# Shaping a minibinder against a pentapeptide repeat protein

The surface covered by this binder lay at the C-terminal end of its target, a bacterial pentapeptide repeat-containing protein. There, a stretch of loops offered leucines, a terminal tryptophan, a few charged side chains and accessible backbone.

Target sequence: MSEPMDKQQIETILDLHRKWLYDEPGGERANLRGANLWGANLEGANLRDANLRGANLRGANLWGANLEGANLEGANLRGANLWGANLEGANLEGANLRGANLW

Starting minibinder, 75 residues: SLTEELKEIIVEILEENSGEEYSDEEKKAVESVAEIIAERHPDEPEAIEKLKEFLADPKGRKIILTIVKGELKSQ

Co-folded model of the target and the binder:
Amino acid sequence: MSEPMDKQQIETILDLHRKWLYDEPGGERANLRGANLWGANLEGANLRDANLRGANLRGANLWGANLEGANLEGANLRGANLWGANLEGANLEGANLRGANLW
Amino acid sequence: SLTEELKEIIVEILEENSGEEYSDEEKKAVESVAEIIAERHPDEPEAIEKLKEFLADPKGRKIILTIVKGELKSQ
Repeated sequence: MSEPMDKQQIETILDLHRKWLYDEPGGERANLRGANLWGANLEGANLRDANLRGANLRGANLWGANLEGANLEGANLRGANLWGANLEGANLEGANLRGANLW
Repeated sequence: SLTEELKEIIVEILEENSGEEYSDEEKKAVESVAEIIAERHPDEPEAIEKLKEFLADPKGRKIILTIVKGELKSQ
């Protein structure tokens, strides 16, 4: 069983993703496919167009996160806090939203 | 039930927004979304009020549509 990603790993990915979003040198689109983000604090994170396919986001805090256009296919969002999150254009096919807080 | 009332609200608003009637499959997907909402907001007058407020905003309608589409594809 893999351990959840720690805060520093997440922050590094989000920093590279931010650079990618603004077309800055060294940017890299967030690739969190299959990542273990159980209980992660992603409050206000900019995950626009991020790859979260199959990610474990069970119980994650996504309050106010920008998930516009993100690939969440097959993601586990059980019990996640999505209050104020922007899900426009996200792919939620097969995602598990049981118990999630949508507002 | 609260789930049925939330489902009816969502279907009515989304049909008005699109101008098209929802199929049985689409309504079943909406029912799944209504169940998720009802689980988190069991107080019926509050749940209905908040849902209507959320759906009054075009951004809220787009978010609900995205979630419904995901449920539909999962069926």

At the outset, the binder's helix 4 lay across target residues L87 to G94 and also reached L102. Helix 2 met the target from L97 onward, and helices 2 and 3, with the loop between them, gathered around the target's W103.

All structures here were predicted, and effects on binding were inferred by computation rather than measured. Each step made one substitution in the binder and was compared with the running best, initially the starting design.

## 1. I63Y

We began in helix 4 with I63Y, which left predicted affinity essentially unchanged. Isoleucine had rested against the target's L87. Tyrosine kept that contact, reached L102 and hydrogen-bonded to the target backbone at L82 and L102. The added contacts brought no clear gain, and the starting design remained the running best.

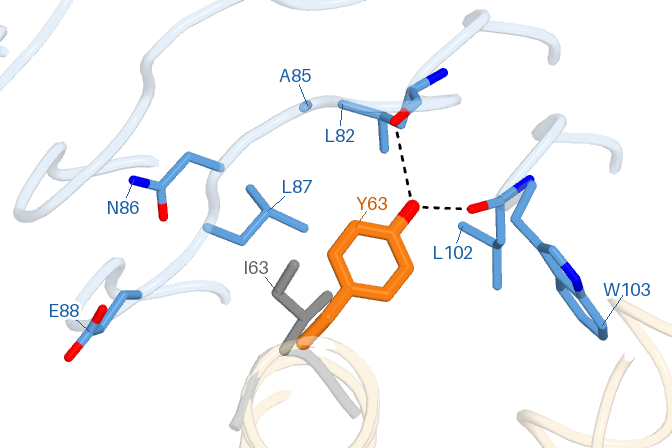
I63Y near target residues L82, L87 and L102, with the old side chain in gray, the new one in orange and the target's residues in blue. In every panel, a dashed line is a polar contact in that particular model; only those that persist from model to model count as bonds in the text.

## 2. K59F

K59F, in the same helix, was predicted to weaken binding greatly. Lysine had only grazed the target's E88, and with phenylalanine the complex could not be modelled reliably. Losing a positive charge near that glutamate may have mattered, but so light a contact hardly explained so large an effect. The lysine stayed.

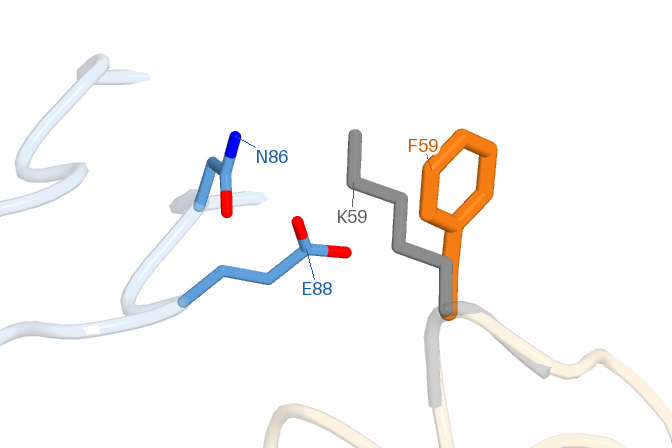
K59F beside target N86 and E88, with the variant laid onto the earlier design's pose.

## 3. G70E

With G70E, also in helix 4, predicted affinity was far lower. Glycine had just brushed the target's L92, E93 and G94, whereas the variant found no dependable placement. There may have been little room for a side chain, particularly an acidic one near E93. Glycine was retained.

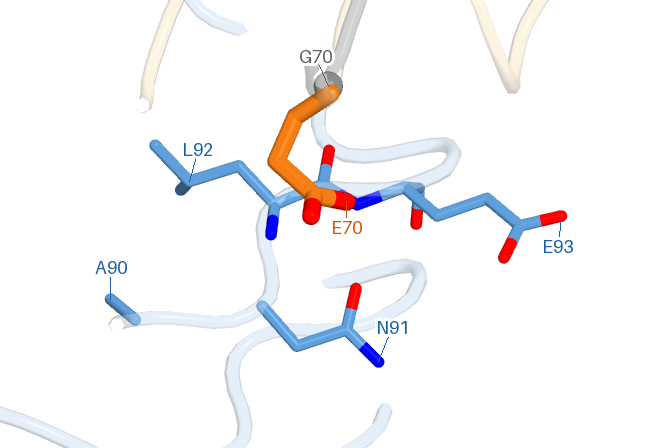
G70E near target residues A90 to E93, with the variant superimposed on the earlier design's pose.

## 4. I63K

Back at position 63, I63K was predicted to strengthen binding. Lysine kept isoleucine's contact with target L87, added one with L102, and hydrogen-bonded to the backbone of L82 and L102. Nearby, binder T66 gained contact with target L87, and binder I67 with target L97.

Tyrosine had reached the same partners without benefit, so the difference plausibly lay in lysine's flexibility and charged tip, which suits backbone carbonyl oxygens. This became the running best.

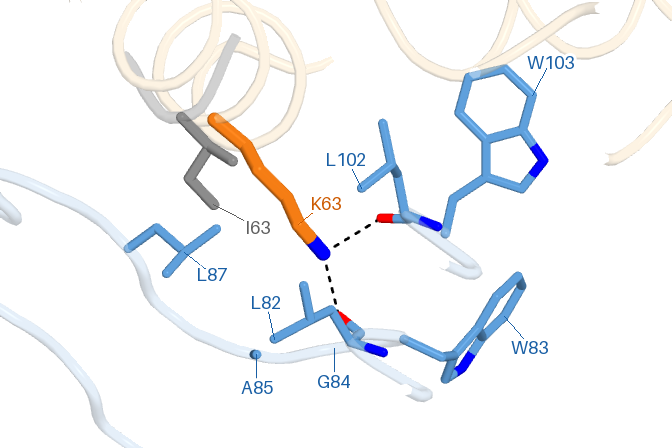
I63K among target residues L82 to A85, L87, L102 and W103.

## 5. R40V

R40V, in helix 2, gave higher predicted affinity. In the running best, arginine lay against the target's N101; valine touched both N101 and G99. A compact, nonpolar side chain may have fitted this loop more snugly than a long, mobile one. The substitution was carried forward.

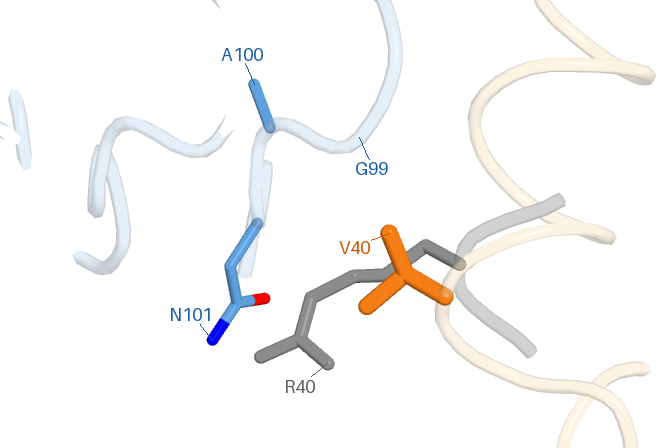
R40V alongside target G99, A100 and N101.

## 6. I64F

Next came I64F in helix 4, and predicted affinity fell sharply. Isoleucine had been at the fringe of the target's W103, and phenylalanine made no lasting target contact. Perhaps the ring disturbed the binder's own packing, though the contacts alone did not show why the loss was so large. Isoleucine stayed.

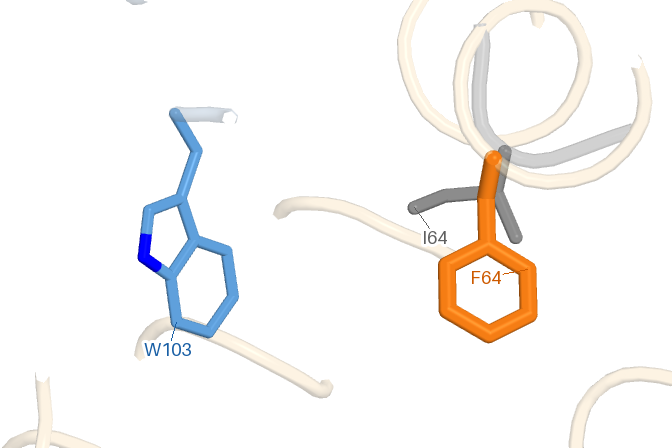
I64F with the target's W103.

## 7. K73Y

Toward the end of helix 4, K73Y was predicted to weaken binding. Both side chains lay against the target's E93, and binder T66 even gained contact with target A90. Tyrosine, however, offered the glutamate no positive charge, which may explain the decline. It was not adopted.

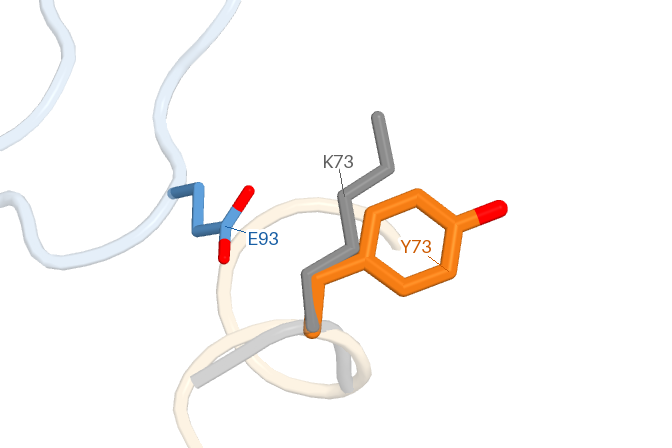
K73Y next to the target's E93.

## 8. E39F

For E39F, in helix 2, predicted affinity was much lower. Glutamate had formed a salt bridge with the target's R98, while phenylalanine merely leaned on R98 and G99. Binder K62 also lost its salt bridge to target E88, and binder V40 its contact with target N101. Nonpolar contact was apparently a poor trade for charge pairing, and E39 was kept.

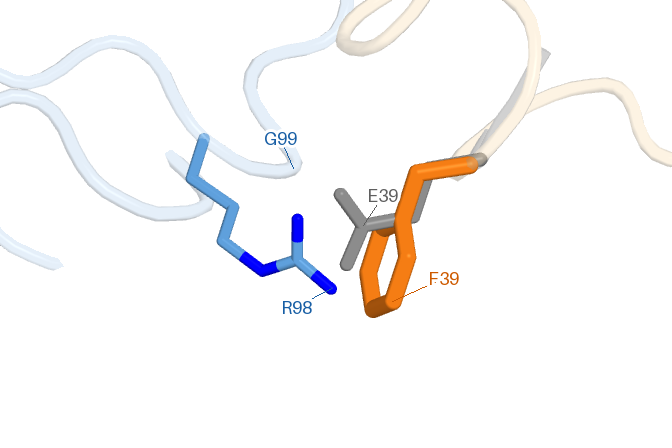
E39F facing target R98 and G99.

## 9. F54Y

F54Y added a hydroxyl in helix 3 and was predicted to weaken binding severely. Either ring sat against the target's W103, so the contacts gave no explanation. One possibility was that the hydroxyl entered a snug, nonpolar space without a hydrogen-bond partner. The running best kept phenylalanine.

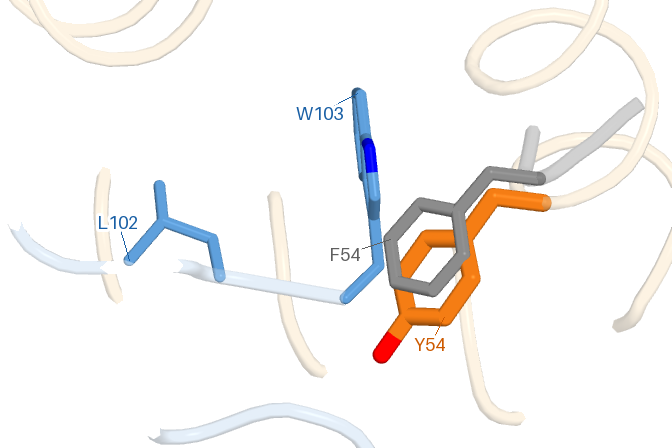
F54Y near target L102 and W103.

## 10. T66N

After T66N, in helix 4, predicted affinity dropped steeply. Threonine had nestled against the target's L87; asparagine instead hydrogen-bonded to the backbone of L87 and A90. New hydrogen bonds must repay the cost of stripping water from polar groups, and these seemingly did not make up for threonine's close fit. The substitution was discarded.

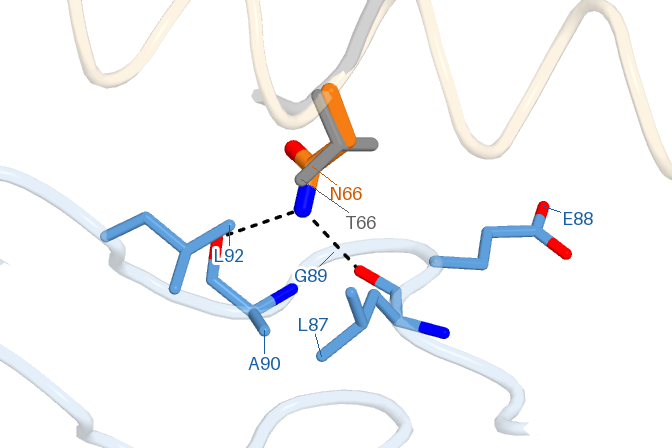
T66N beside target residues L87 to A90 and L92.

## 11. I48K

I48K, in helix 3, was predicted to strengthen binding. Neither residue made sustained contact with the target, so the effect was presumably indirect. Elsewhere, binder E35 gained a salt bridge to target R98 and binder T66 touched target A90, while binder I36 and V40 lost contact with target L102 and N101, respectively. A small resettling of the helices could account for this. The variant became the running best.

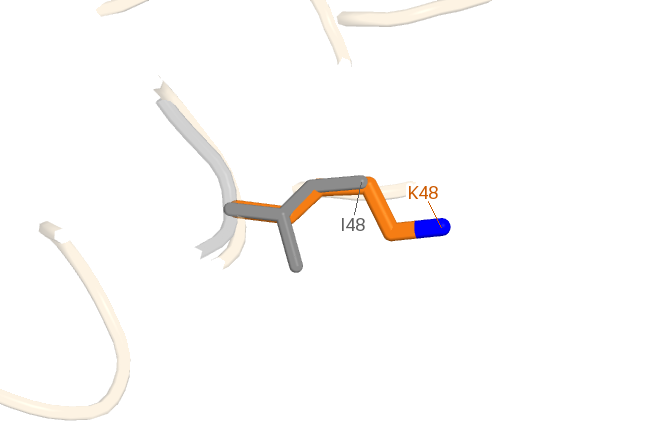
I48K, with no target residue close enough to be drawn.

## 12. E16K

Reversing a charge in helix 1 with E16K made no appreciable difference to predicted affinity. Neither glutamate nor lysine engaged the target in any steady way, consistent with a position outside the interface. The running best was unchanged.

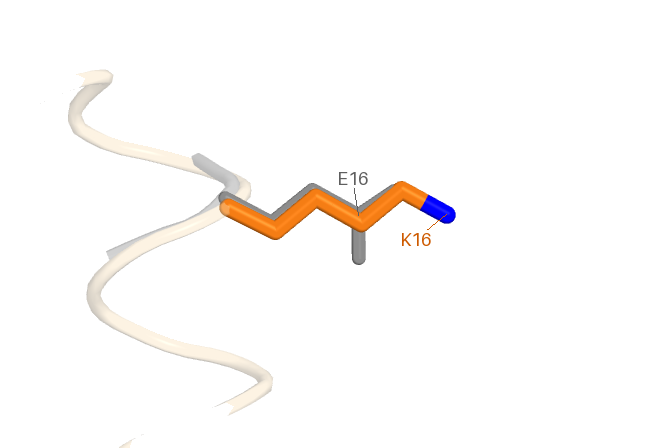
E16K, too far from the target for any of its residues to be shown.

## 13. K73P

K73P led to far lower predicted affinity. Lysine's contact with the target's E93 disappeared, and proline made no persistent contact of its own. Binder S74 switched its hydrogen bond from the target's G94 backbone to E93. Binder E35 lost its salt bridge to target R98, although binder I36 regained target L102.

Like tyrosine, proline removed the positive charge, and it may also have distorted the end of helix 4. Lysine was again retained.

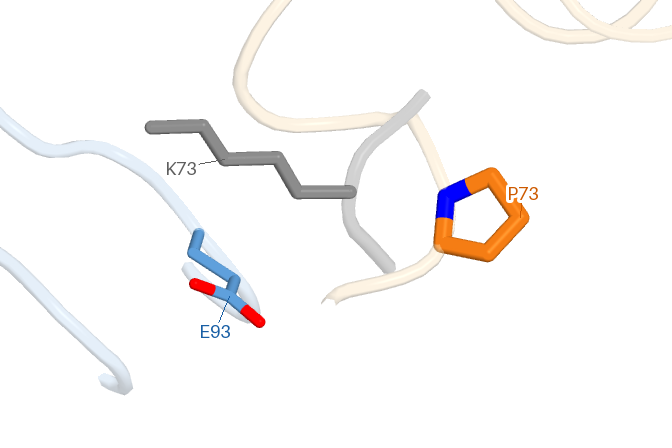
K73P with the target's E93.

## 14. K50E

With K50E, in helix 3, predicted affinity was higher. Lysine had scarcely reached the target's W103, whereas glutamate lay against it and formed a hydrogen bond. A carboxylate is a good acceptor for tryptophan's ring NH. That apparently outweighed losing binder H41's hydrogen bond to W103 and binder E35's salt bridge to target R98. E50 joined the running best.

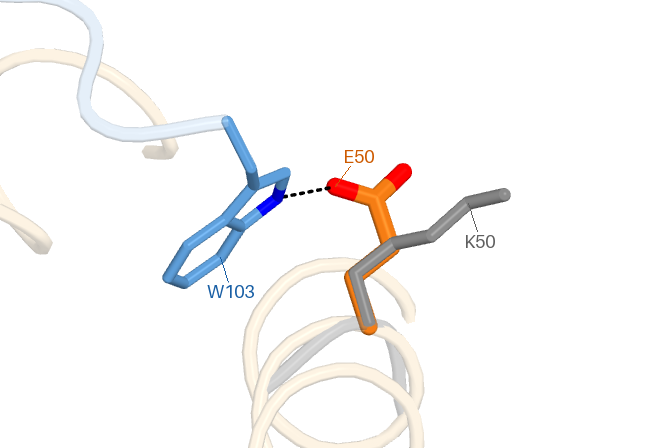
K50E beside the target's W103.

## 15. K63E

The charge reversal K63E was predicted to weaken binding substantially. Lysine had by then been hydrogen-bonding to the target backbone at L82, A85 and L102, while touching L87 and L102. Glutamate kept only the L87 contact. A carboxylate cannot donate hydrogen bonds to carbonyls, which supported the idea that this site favored a positive donor. K63 stayed.

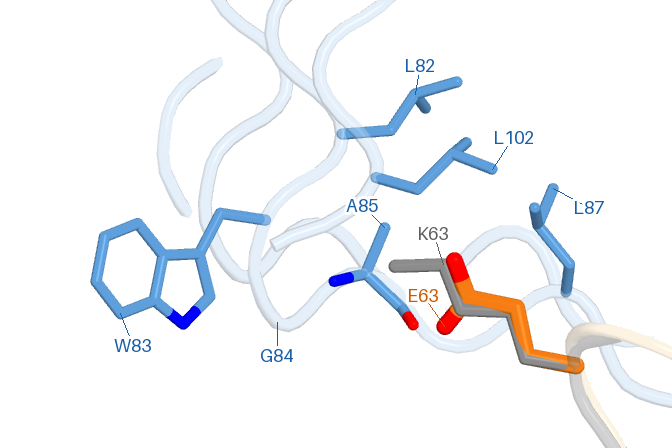
K63E among target residues L82 to A85, L87 and L102.

## 16. F54Y

F54Y was tried again, now with K48 and E50 present, and predicted affinity was once more much lower. Tyrosine preserved phenylalanine's contact with target W103. Binder I36 gained target R98 and L102, while binder T66 lost target A90. These shifts offered no clear cause, but the repeated result suggested the hydroxyl itself was poorly tolerated. F54 remained.

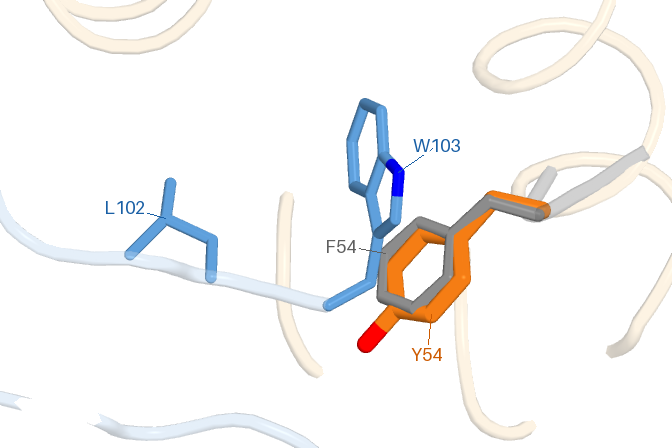
F54Y shown with target L102 and W103.

## 17. I37T

In helix 2, I37T brought a large fall in predicted affinity. Threonine still touched the target's W103, as isoleucine had, but binder E50 lost both its hydrogen bond and its packing there, and binder I67 lost target L97. New contacts from binder I36 to target L102 and binder I64 to W103 did not compensate. The smaller, more polar residue probably supported the tryptophan pocket less well, and it was set aside.

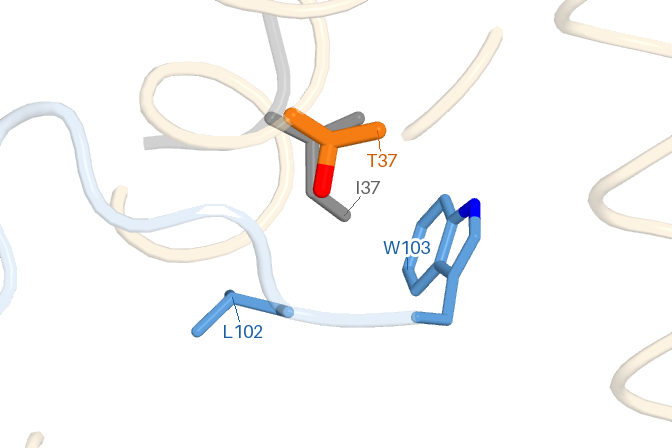
I37T close to target L102 and W103.

## 18. I36M

One residue earlier in that helix, I36M was predicted to weaken binding. Methionine met the target's L97 just as isoleucine had. With the partner unchanged, the reason was uncertain, though a flexible chain may have fitted less firmly than a branched one. Isoleucine was kept.

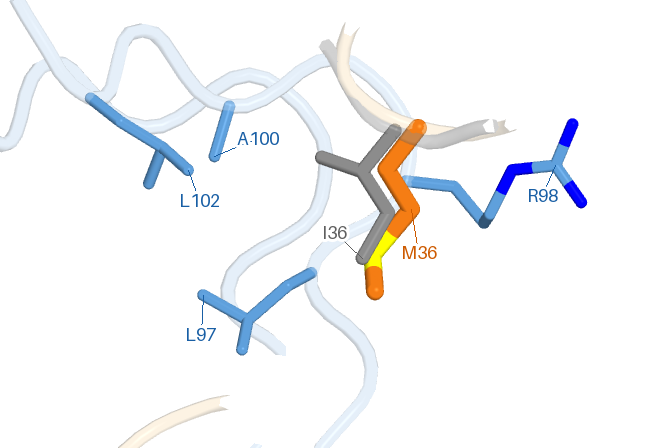
I36M near target L97, R98, A100 and L102.

## 19. I67L

Exchanging isomers with I67L, in helix 4, gave lower predicted affinity. Isoleucine had touched the target's L87, L97 and L102; leucine kept L97 and L102 but traded L87 for L92. Moving the branch point seemed to spoil the fit in this leucine patch, so the running best stood.

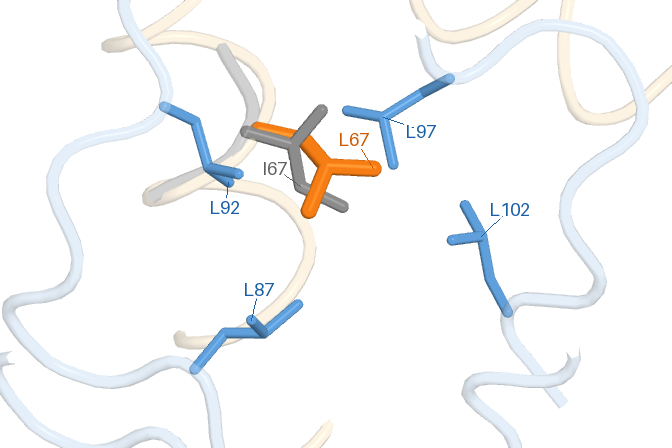
I67L among target L87, L92, L97 and L102.

## What this target wants from a binder

The best design overall came from step 14 and carried R40V, I48K, K50E and I63K. Its complex was modelled with confidence, and its predicted affinity was far higher than that of the starting design.

Final sequence: SLTEELKEIIVEILEENSGEEYSDEEKKAVESVAEIIAEVHPDEPEAKEELKEFLADPKGRKKILTIVKGELKSQ

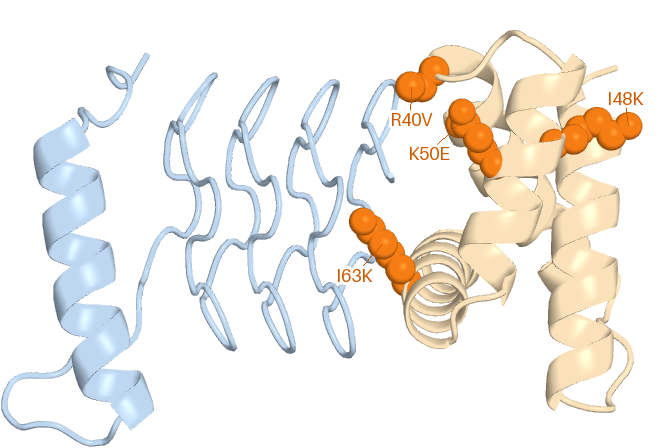
The whole final complex, with the target in pale blue, the binder in pale orange and the side chains that differ from the start as orange spheres.

The predictions favored a closely fitted nonpolar center. Binder I37, H41, L51 and F54 surrounded target W103, with E50 supplying a hydrogen-bond acceptor. The target's L87, L97 and L102 were covered by the branched side chains of binder I36, T66 and I67, and a compact valine at binder position 40 suited target G99.

Around that center, the predictions favored complementary charge. Binder K63 offered a positive donor to the target backbone at L82, A85 and L102. Binder E39 paired with target R98 and binder K62 with target E88, while binder K73 lay against target E93 and binder S74 hydrogen-bonded to the target's G94 backbone. Away from the interface, lysine was preferred to isoleucine at binder position 48.

In the binder, the predictions argued against added polarity at 37, 54 or 66, aromatic rings at 39, 59, 64 or 73, glutamate at 63 or 70, and proline at 73. Even conservative swaps at 36 and 67 lowered predicted affinity. On this surface, shape and charge were better guides than simply adding contacts.